Editing a nanobody against a Micrococcales ester cyclase

The target was an ester cyclase from Micrococcales, possibly a single domain of the protein. The site was a largely hydrophobic surface formed by helices, neighbouring loops and a short stretch of strand.

Target sequence: MAESPSKGVVREFYARYPDLGAAVELFADGFVLHGPGGSVSTADDFQQTESVLIAAVPDARITVEEQIAEGEKVATRWSWRGTFQNSWMGLEPTGADIAFTAVVIDRVVDGRIEERWVEADVFGLMSKLGAIPPMQG

Starting nanobody: EVQLVESGGGLVQAGGSLRLSCVASGITVSEHFMAWYRQPPGNERDWVATIAMKLKLYADSVKGRFTVSRDNAKNTLYLQMNSLEPEDTATYYCWDVSSKIWGQGTLVTVSS

Structure prediction before any mutation:
Amino acid sequence: MAESPSKGVVREFYARYPDLGAAVELFADGFVLHGPGGSVSTADDFQQTESVLIAAVPDARITVEEQIAEGEKVATRWSWRGTFQNSWMGLEPTGADIAFTAVVIDRVVDGRIEERWVEADVFGLMSKLGAIPPMQG
Amino acid sequence: EVQLVESGGGLVQAGGSLRLSCVASGITVSEHFMAWYRQPPGNERDWVATIAMKLKLYADSVKGRFTVSRDNAKNTLYLQMNSLEPEDTATYYCWDVSSKIWGQGTLVTVSS
Repeated sequence: MAESPSKGVVREFYARYPDLGAAVELFADGFVLHGPGGSVSTADDFQQTESVLIAAVPDARITVEEQIAEGEKVATRWSWRGTFQNSWMGLEPTGADIAFTAVVIDRVVDGRIEERWVEADVFGLMSKLGAIPPMQG
Repeated sequence: EVQLVESGGGLVQAGGSLRLSCVASGITVSEHFMAWYRQPPGNERDWVATIAMKLKLYADSVKGRFTVSRDNAKNTLYLQMNSLEPEDTATYYCWDVSSKIWGQGTLVTVSS
């Protein structure tokens, strides 16, 4: 199996998830995440946001479906799933199965993830959870 | 008791900008899904934007022109509206998703 060293770093990140303390150790000191809607997050922002989600969905897990690497960049297509069991940002838990998919690009330098771009199917998920309305016409 | 109070509306020419504010009490805005909606004259309320932590989502009609944000120290939600068009004329409401409480609204009128 051909391996990019950068693929190995990113695969290790997802293997550590949902242990965020261990996972974020793979981020470089100046790590930047570009999220849906043009948001920009630090490693601390990522850890805080993800810890709130994991608290609401304690059985959350990521399955890496596909990885492609070129140079310093790794594209990972993954699926995320779990059960909405505890309060999340004020929302009452429903016990519903939740799942969504994403494509994430990571730039890896010297064994560390320097920069991350996230494209995720968040609208359908947020609508299902009541955080935005059903799709508007 | 949750209360949301919008302000900052007014009359503005097309191409102009306004910043709306929503001061909250009874909740901590940084811990909630918060949203902006608008109701054009004679029409239903339309979703504009949602913010939760770092997540910001926008309706297609306002993407690139409007920015939702908050000031946690002031427990205040903002909507920065740029490149305003006459079609943006509406009463703008902030909304707390979990409590389902609406503010009283602030009117924005965009003239051509």

Residues were numbered sequentially along each chain, not by an antibody scheme. All structures and binding effects came from computation, and none was measured. Each trial was compared with the baseline, the best design up to that point.

At the start, the binder's CDR1 residue Phe33 and CDR3 residues Val97 and Ser98 lay against the target loop spanning Trp88 to Leu91. CDR2 reached the target's helices, and framework residues Tyr37 and Trp47 met the target's Pro133.

In trial 1, T50Y, K54D and L55D together were expected to weaken binding. In CDR2, Thr50 had touched the target's Ile132, Lys54 had formed a salt bridge with its Asp45, and Leu55 had rested on its Met126. The edited binder could not be placed reliably, so its contacts were unknown. Putting one carboxylate near Asp45 and another beside a methionine was plausibly unfavourable, but no edit was isolated.

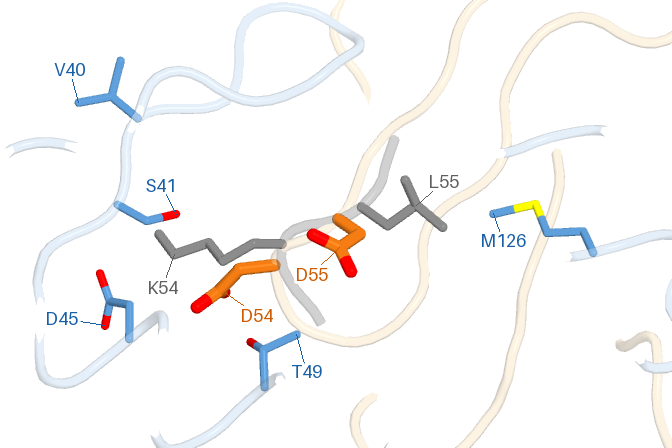
K54D and L55D near the target's Asp45, Thr49 and Met126, with old side chains in gray, new ones in orange and target residues in blue. Here and below, any dashes link polar atoms that lie close in one sampled model; the text follows the consensus of the predictions, so the two can differ.

In trial 2, the K54L, L55I and L57V form was predicted to grip the target about as tightly as the baseline. Leu54 gave up the salt bridge, but lay against the target's Ser41, Asp45 and Thr49 and hydrogen-bonded through its backbone to Ser39. Ile55 only grazed the target's Pro36 and Met126, while Val57, also in CDR2, kept the contacts with Phe123 and Met126. The salt bridge seemed replaceable in this combination. The baseline stayed.

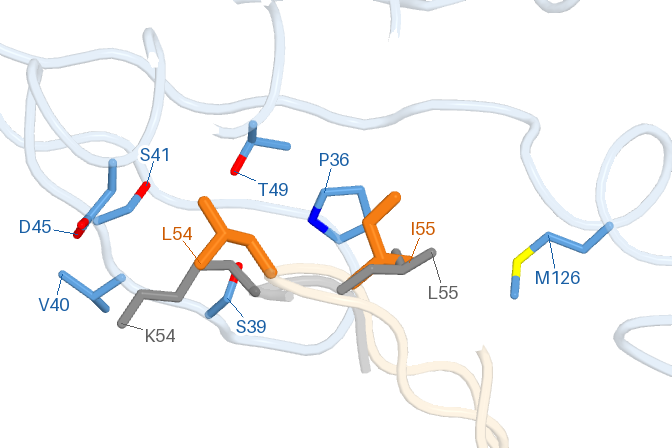
K54L and L55I near the target's Pro36, Ser39, Ser41, Asp45, Thr49 and Met126.

Trial 3 combined T50R, A52M and V97Y, and predicted binding deteriorated. Arg50 left the target's Ile132 for Phe123 and a hydrogen bond to the Gly137 backbone. In CDR2, Met52 reached the target's Trp88, Met89 and Met126, where alanine had only brushed Met89. Tyr97 exchanged the target's Leu91 and Ala131 for Ile132 and Pro133, and the binder's Phe33 lost Met89 and Leu91. The larger side chains may have disturbed the fit against that loop.

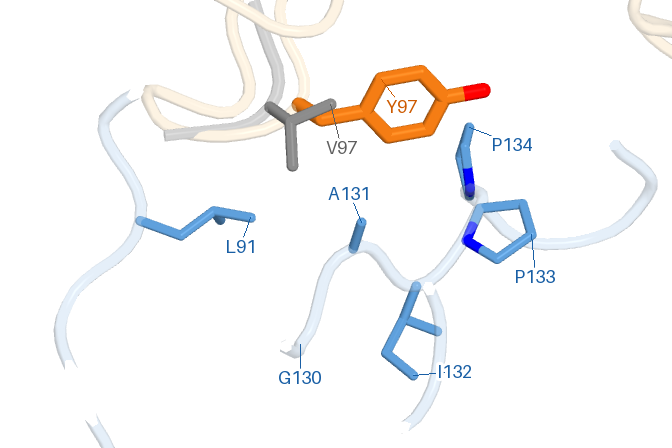
V97Y near the target's Leu91, Ala131, Ile132 and Pro133.

In trial 4, F33V was expected to improve binding greatly. Valine kept the ring's contacts with the target's Trp88, Met89, Leu91 and Ala131, giving up only Met126. The binder's Ala52 gained the target's Trp88, although Tyr37 and Val97 lost touch with Pro133 and Ala131, respectively. A compact hydrophobic side chain probably let this part of the binder seat better than the ring had. F33V entered the baseline.

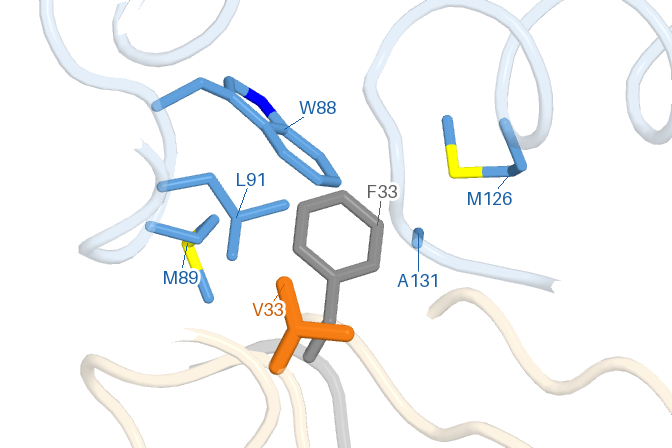
F33V among the target's Trp88, Met89, Leu91, Met126 and Ala131.

In trial 5, the S98F form was modelled as gripping the target far less tightly. Ser98 had touched the target's Gly90 and Leu91, whereas phenylalanine retained only Gly90. The binder's Trp47 and Thr50 also lost the target's Pro133 and Ile132, though Tyr37 regained Pro133. A rigid ring against this loop may have pushed other parts of the interface out of place.

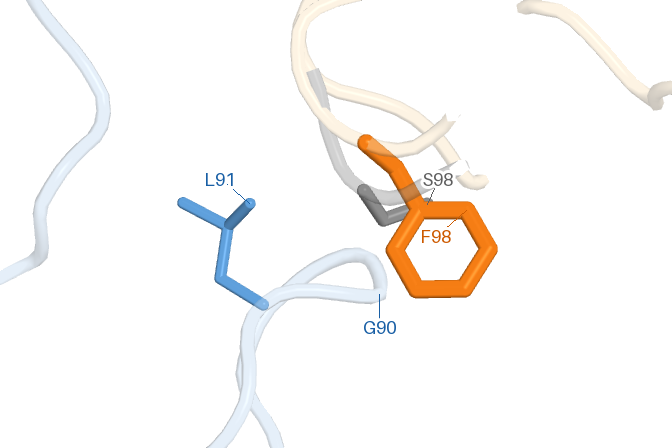
S98F beside the target's Gly90 and Leu91.

Trial 6 tested S98I, and predicted binding fell below the baseline. Isoleucine kept both Gly90 and Leu91 of the target, but the binder's Val33 and Val97 lost Leu91, and Thr50 lost Ile132. New contacts elsewhere, including a backbone hydrogen bond from the binder's Lys54 to the target's Ser39, did not compensate. The branched side chain seemed to interfere with its neighbours' packing.

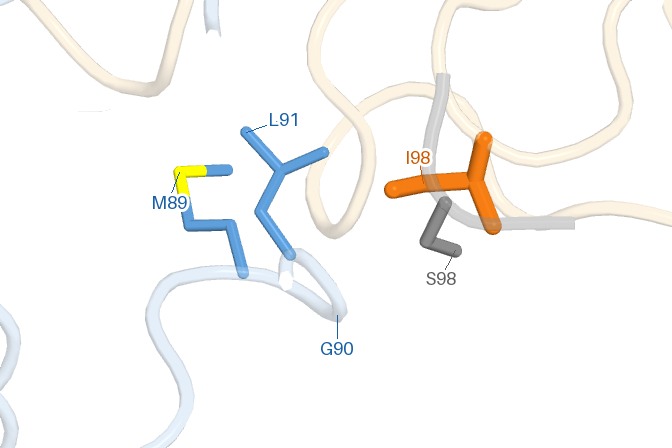
S98I beside the target's Met89, Gly90 and Leu91.

In trial 7, V29L, L57V and S99A together were expected to improve binding. Positions 29 in CDR1 and 99 in CDR3 had no lasting target contact before or after. Val57 held the target's Val122, Phe123 and Met126 but released Ile132. The binder's Thr50 gained Met126, Leu55 gained Thr49, and Ser98 formed a hydrogen bond to the target's Met89 backbone. The shorter residue at 57 may have let CDR2 settle, but the credit could not be divided. All three edits were carried forward.

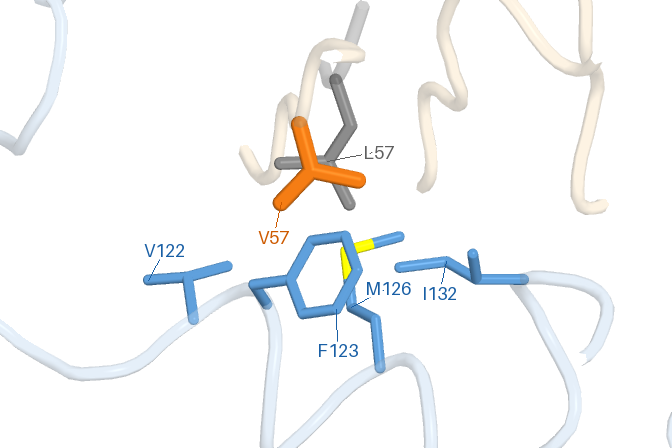
L57V against the target's Val122, Phe123, Met126 and Ile132.

In trial 8, the T50Y form was predicted to hold the target about as tightly. Thr50 had contacted the target's Met126 and Ala131 and hydrogen-bonded to the Ala131 backbone. Tyrosine lay on Ile132 instead, and the binder's Trp47 lost Ile132 and Pro133. A new hydrogen bond from the binder's Lys54 to the target's Val40 backbone may have helped offset these losses. The baseline kept threonine.

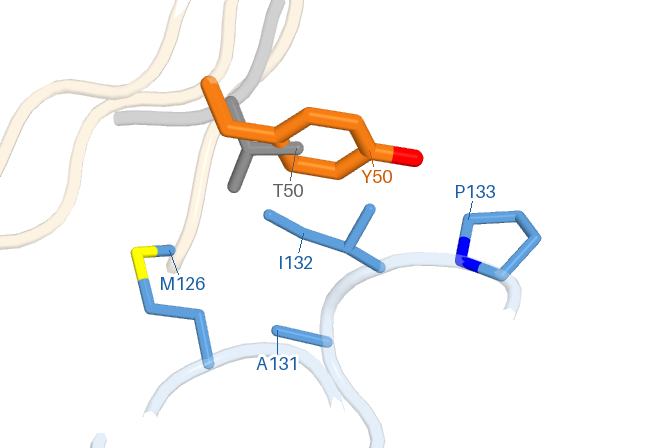
T50Y near the target's Met126, Ala131, Ile132 and Pro133.

Trial 9 introduced T50I, A52S and L55S, and predicted binding deteriorated sharply. The binder shifted on the target. Ile50, lacking a hydroxyl, traded the target's Met126 and Ala131 for Ile132. Ser52 kept Trp88 but lost Met89 and Met126. Ser55 hardly reached Val122 and Met126, which leucine had covered along with Thr49. Two small polar residues probably left this hydrophobic patch poorly filled, although the edits were not separated.

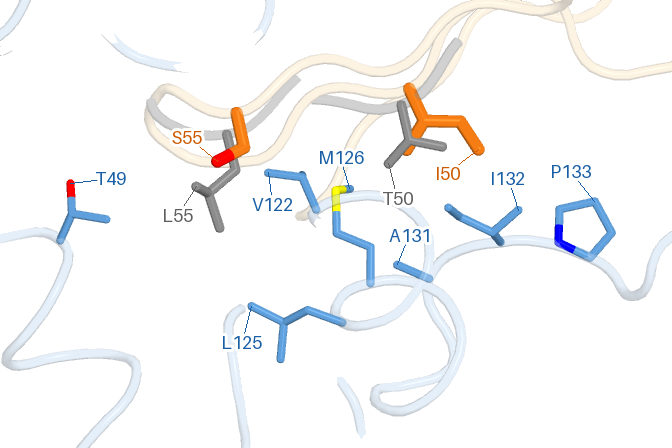
T50I and L55S near the target's Thr49, Val122, Met126, Ala131 and Ile132.

In trial 10, V33I, A52V and S98R together were expected to weaken binding. The binder's Ile33 and Val52 touched the same target residues as their predecessors. Arg98 stayed on the target's Gly90 but lacked the hydrogen bond to Met89, and the binder's Leu55 lost Met126. Extra bulk at 33 and 52 reached no new partners and may have crowded the space beside the target's Trp88 and Met89.

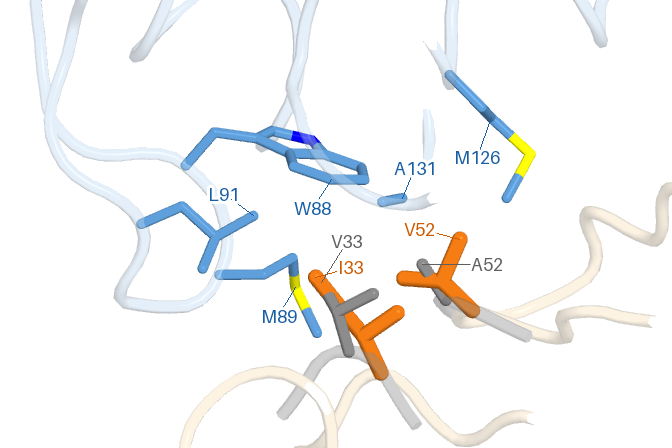
V33I and A52V against the target's Trp88, Met89, Leu91, Met126 and Ala131.

In trial 11, the V33F, K54F and L55E form had a much weaker predicted grip. The restored Phe33 regained the target's Met126 and made a backbone hydrogen bond with Met89, but the binder's Ala52 lost Trp88 and Ser98 lost its own bond to Met89. Phe54 touched the target's Asp45 without a salt bridge, and Glu55 made only glancing contact with Val122 and Met126. The result agreed with trial 4, though the lost charge pair and an acid facing a hydrophobic helix could also have contributed.

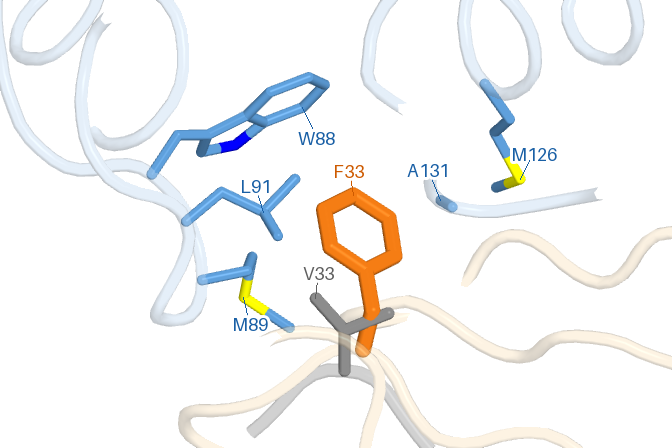
V33F among the target's Trp88, Met89, Leu91, Met126 and Ala131.

Trial 12 tested A52F, and predicted binding dropped far below the baseline. Alanine had fitted against the target's Trp88, Met89 and Met126, and phenylalanine lost Met89. The binder's Val33 also lost Leu91, while Leu55 lost Thr49 and Val122. The space appeared too tight for a ring, consistent with the poorer combinations that had placed methionine or valine here.

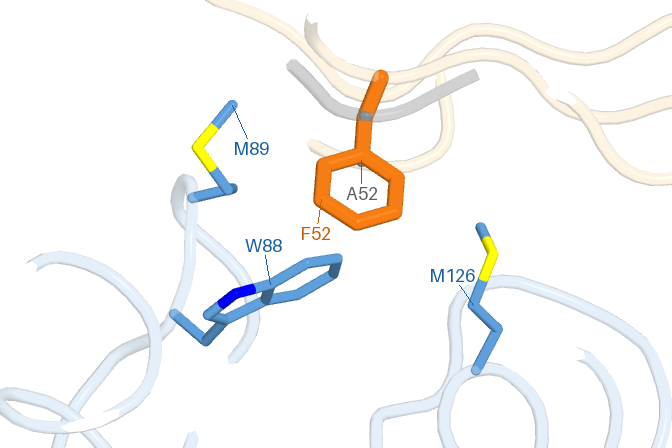
A52F against the target's Trp88, Met89 and Met126.

In trial 13, V57F was expected to weaken binding. Like valine, phenylalanine touched the target's Val122, Phe123 and Met126. However, the binder's Thr50 lost Met126, and Leu55 lost Thr49 and Val122. The ring probably held neighbouring CDR2 residues away from the target's helices.

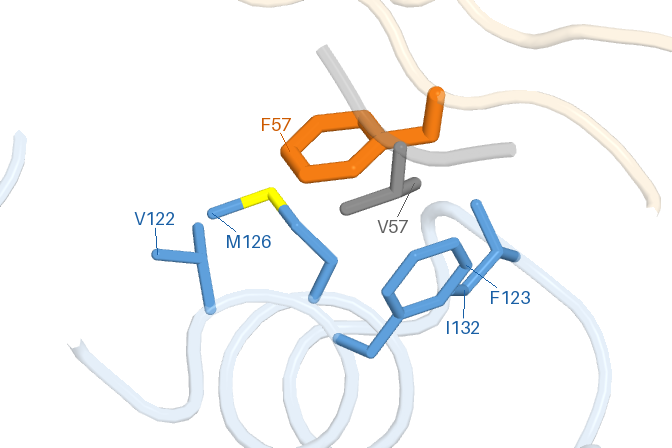
V57F against the target's Val122, Phe123 and Met126.

In trial 14, the H32R form was modelled as gripping about as tightly as the baseline. Histidine and arginine at this CDR1 position each only skimmed the target's Met89, which may explain the tolerance. The binder's Ser98 lost its hydrogen bond to Met89 at no evident cost. The edit was not kept.

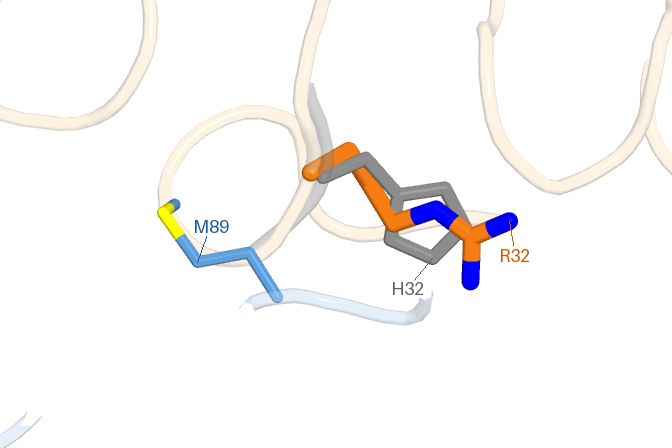
H32R beside the target's Met89.

Trial 15 combined V57D, V97T and S98A, and predicted binding declined. Asp57 hydrogen-bonded to the target's Phe123 backbone and touched Ile132, but lost Val122 and Met126. Thr97 kept the target's Leu91, and Ala98 kept Gly90 without the bond to Met89. A charge on the hydrophobic helix face was a plausible cause, though it was not tested alone.

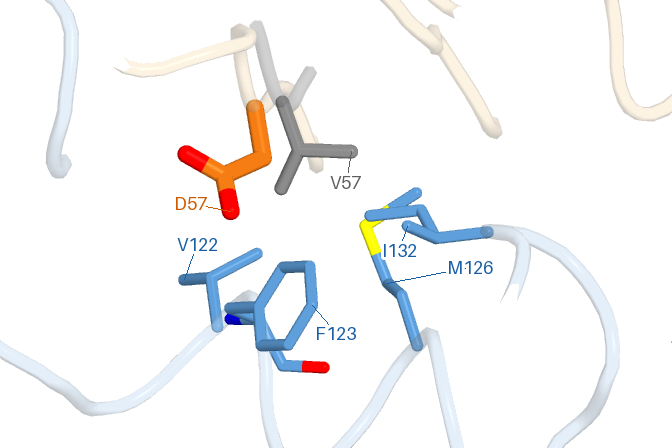
V57D near the target's Val122, Phe123, Met126 and Ile132.

In trial 16, S98R was expected to leave binding about as it was. Arginine kept the target's Gly90 and dropped the hydrogen bond to Met89, while the binder's Lys54 gained one to the Val40 backbone. Unlike phenylalanine or isoleucine, a flexible charged chain could perhaps turn toward solvent. This pointed to V33I, A52V or their combination with other edits as the cost in trial 10. The baseline kept serine.

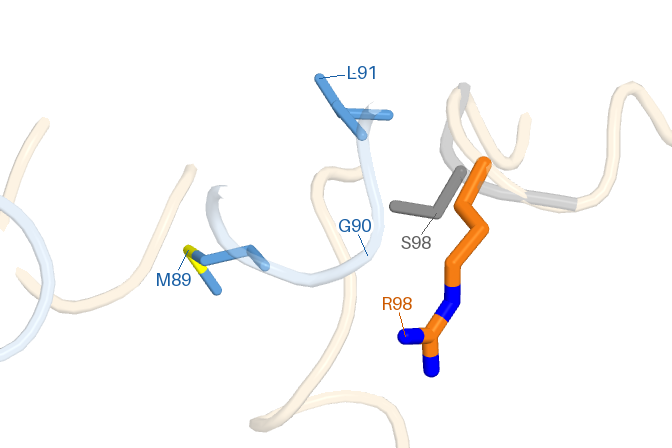
S98R beside the target's Met89, Gly90 and Leu91.

The best design was the one from trial 7, carrying V29L, F33V, L57V and S99A. It had a confidently modelled interface and was predicted to bind far better than the start.

Final nanobody: EVQLVESGGGLVQAGGSLRLSCVASGITLSEHVMAWYRQPPGNERDWVATIAMKLKVYADSVKGRFTVSRDNAKNTLYLQMNSLEPEDTATYYCWDVSAKIWGQGTLVTVSS

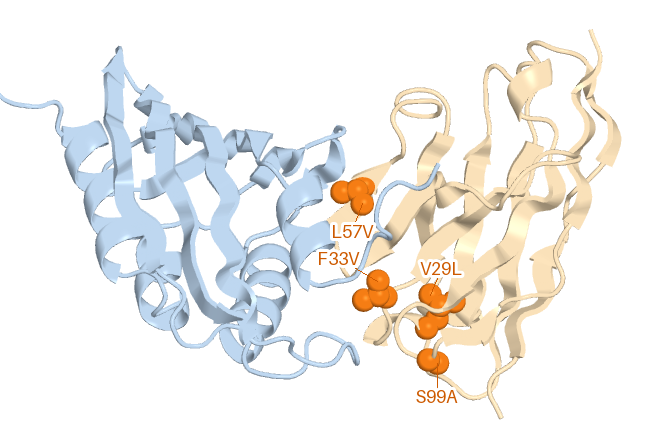
The final complex, with the target in pale blue, the binder in pale orange and side chains that differ from the start as orange spheres.

Overall, the predictions favoured compact hydrophobic side chains at the centre of the interface: binder Val33 and Ala52 against the target's Trp88 and Met89, and binder Leu55 and Val57 against its Val122 to Met126 helix. Around these, the unedited Trp47 covered the target's Phe123, Ile132 and Pro133, Met53 covered its Gln48, Thr49, Val52 and Met89, and Val97 met its Leu91. The binder's polar contacts through Thr50, Lys54 and Ser98 could each be lost in some variant without a predicted penalty, and position 98 accepted serine or arginine. The predictions argued against phenylalanine at 33, 52, 57 and 98, and against isoleucine at 98. Less certainly, since the evidence came from combined edits, they also disfavoured acidic residues at 54, 55 and 57 and serine at 52 and 55.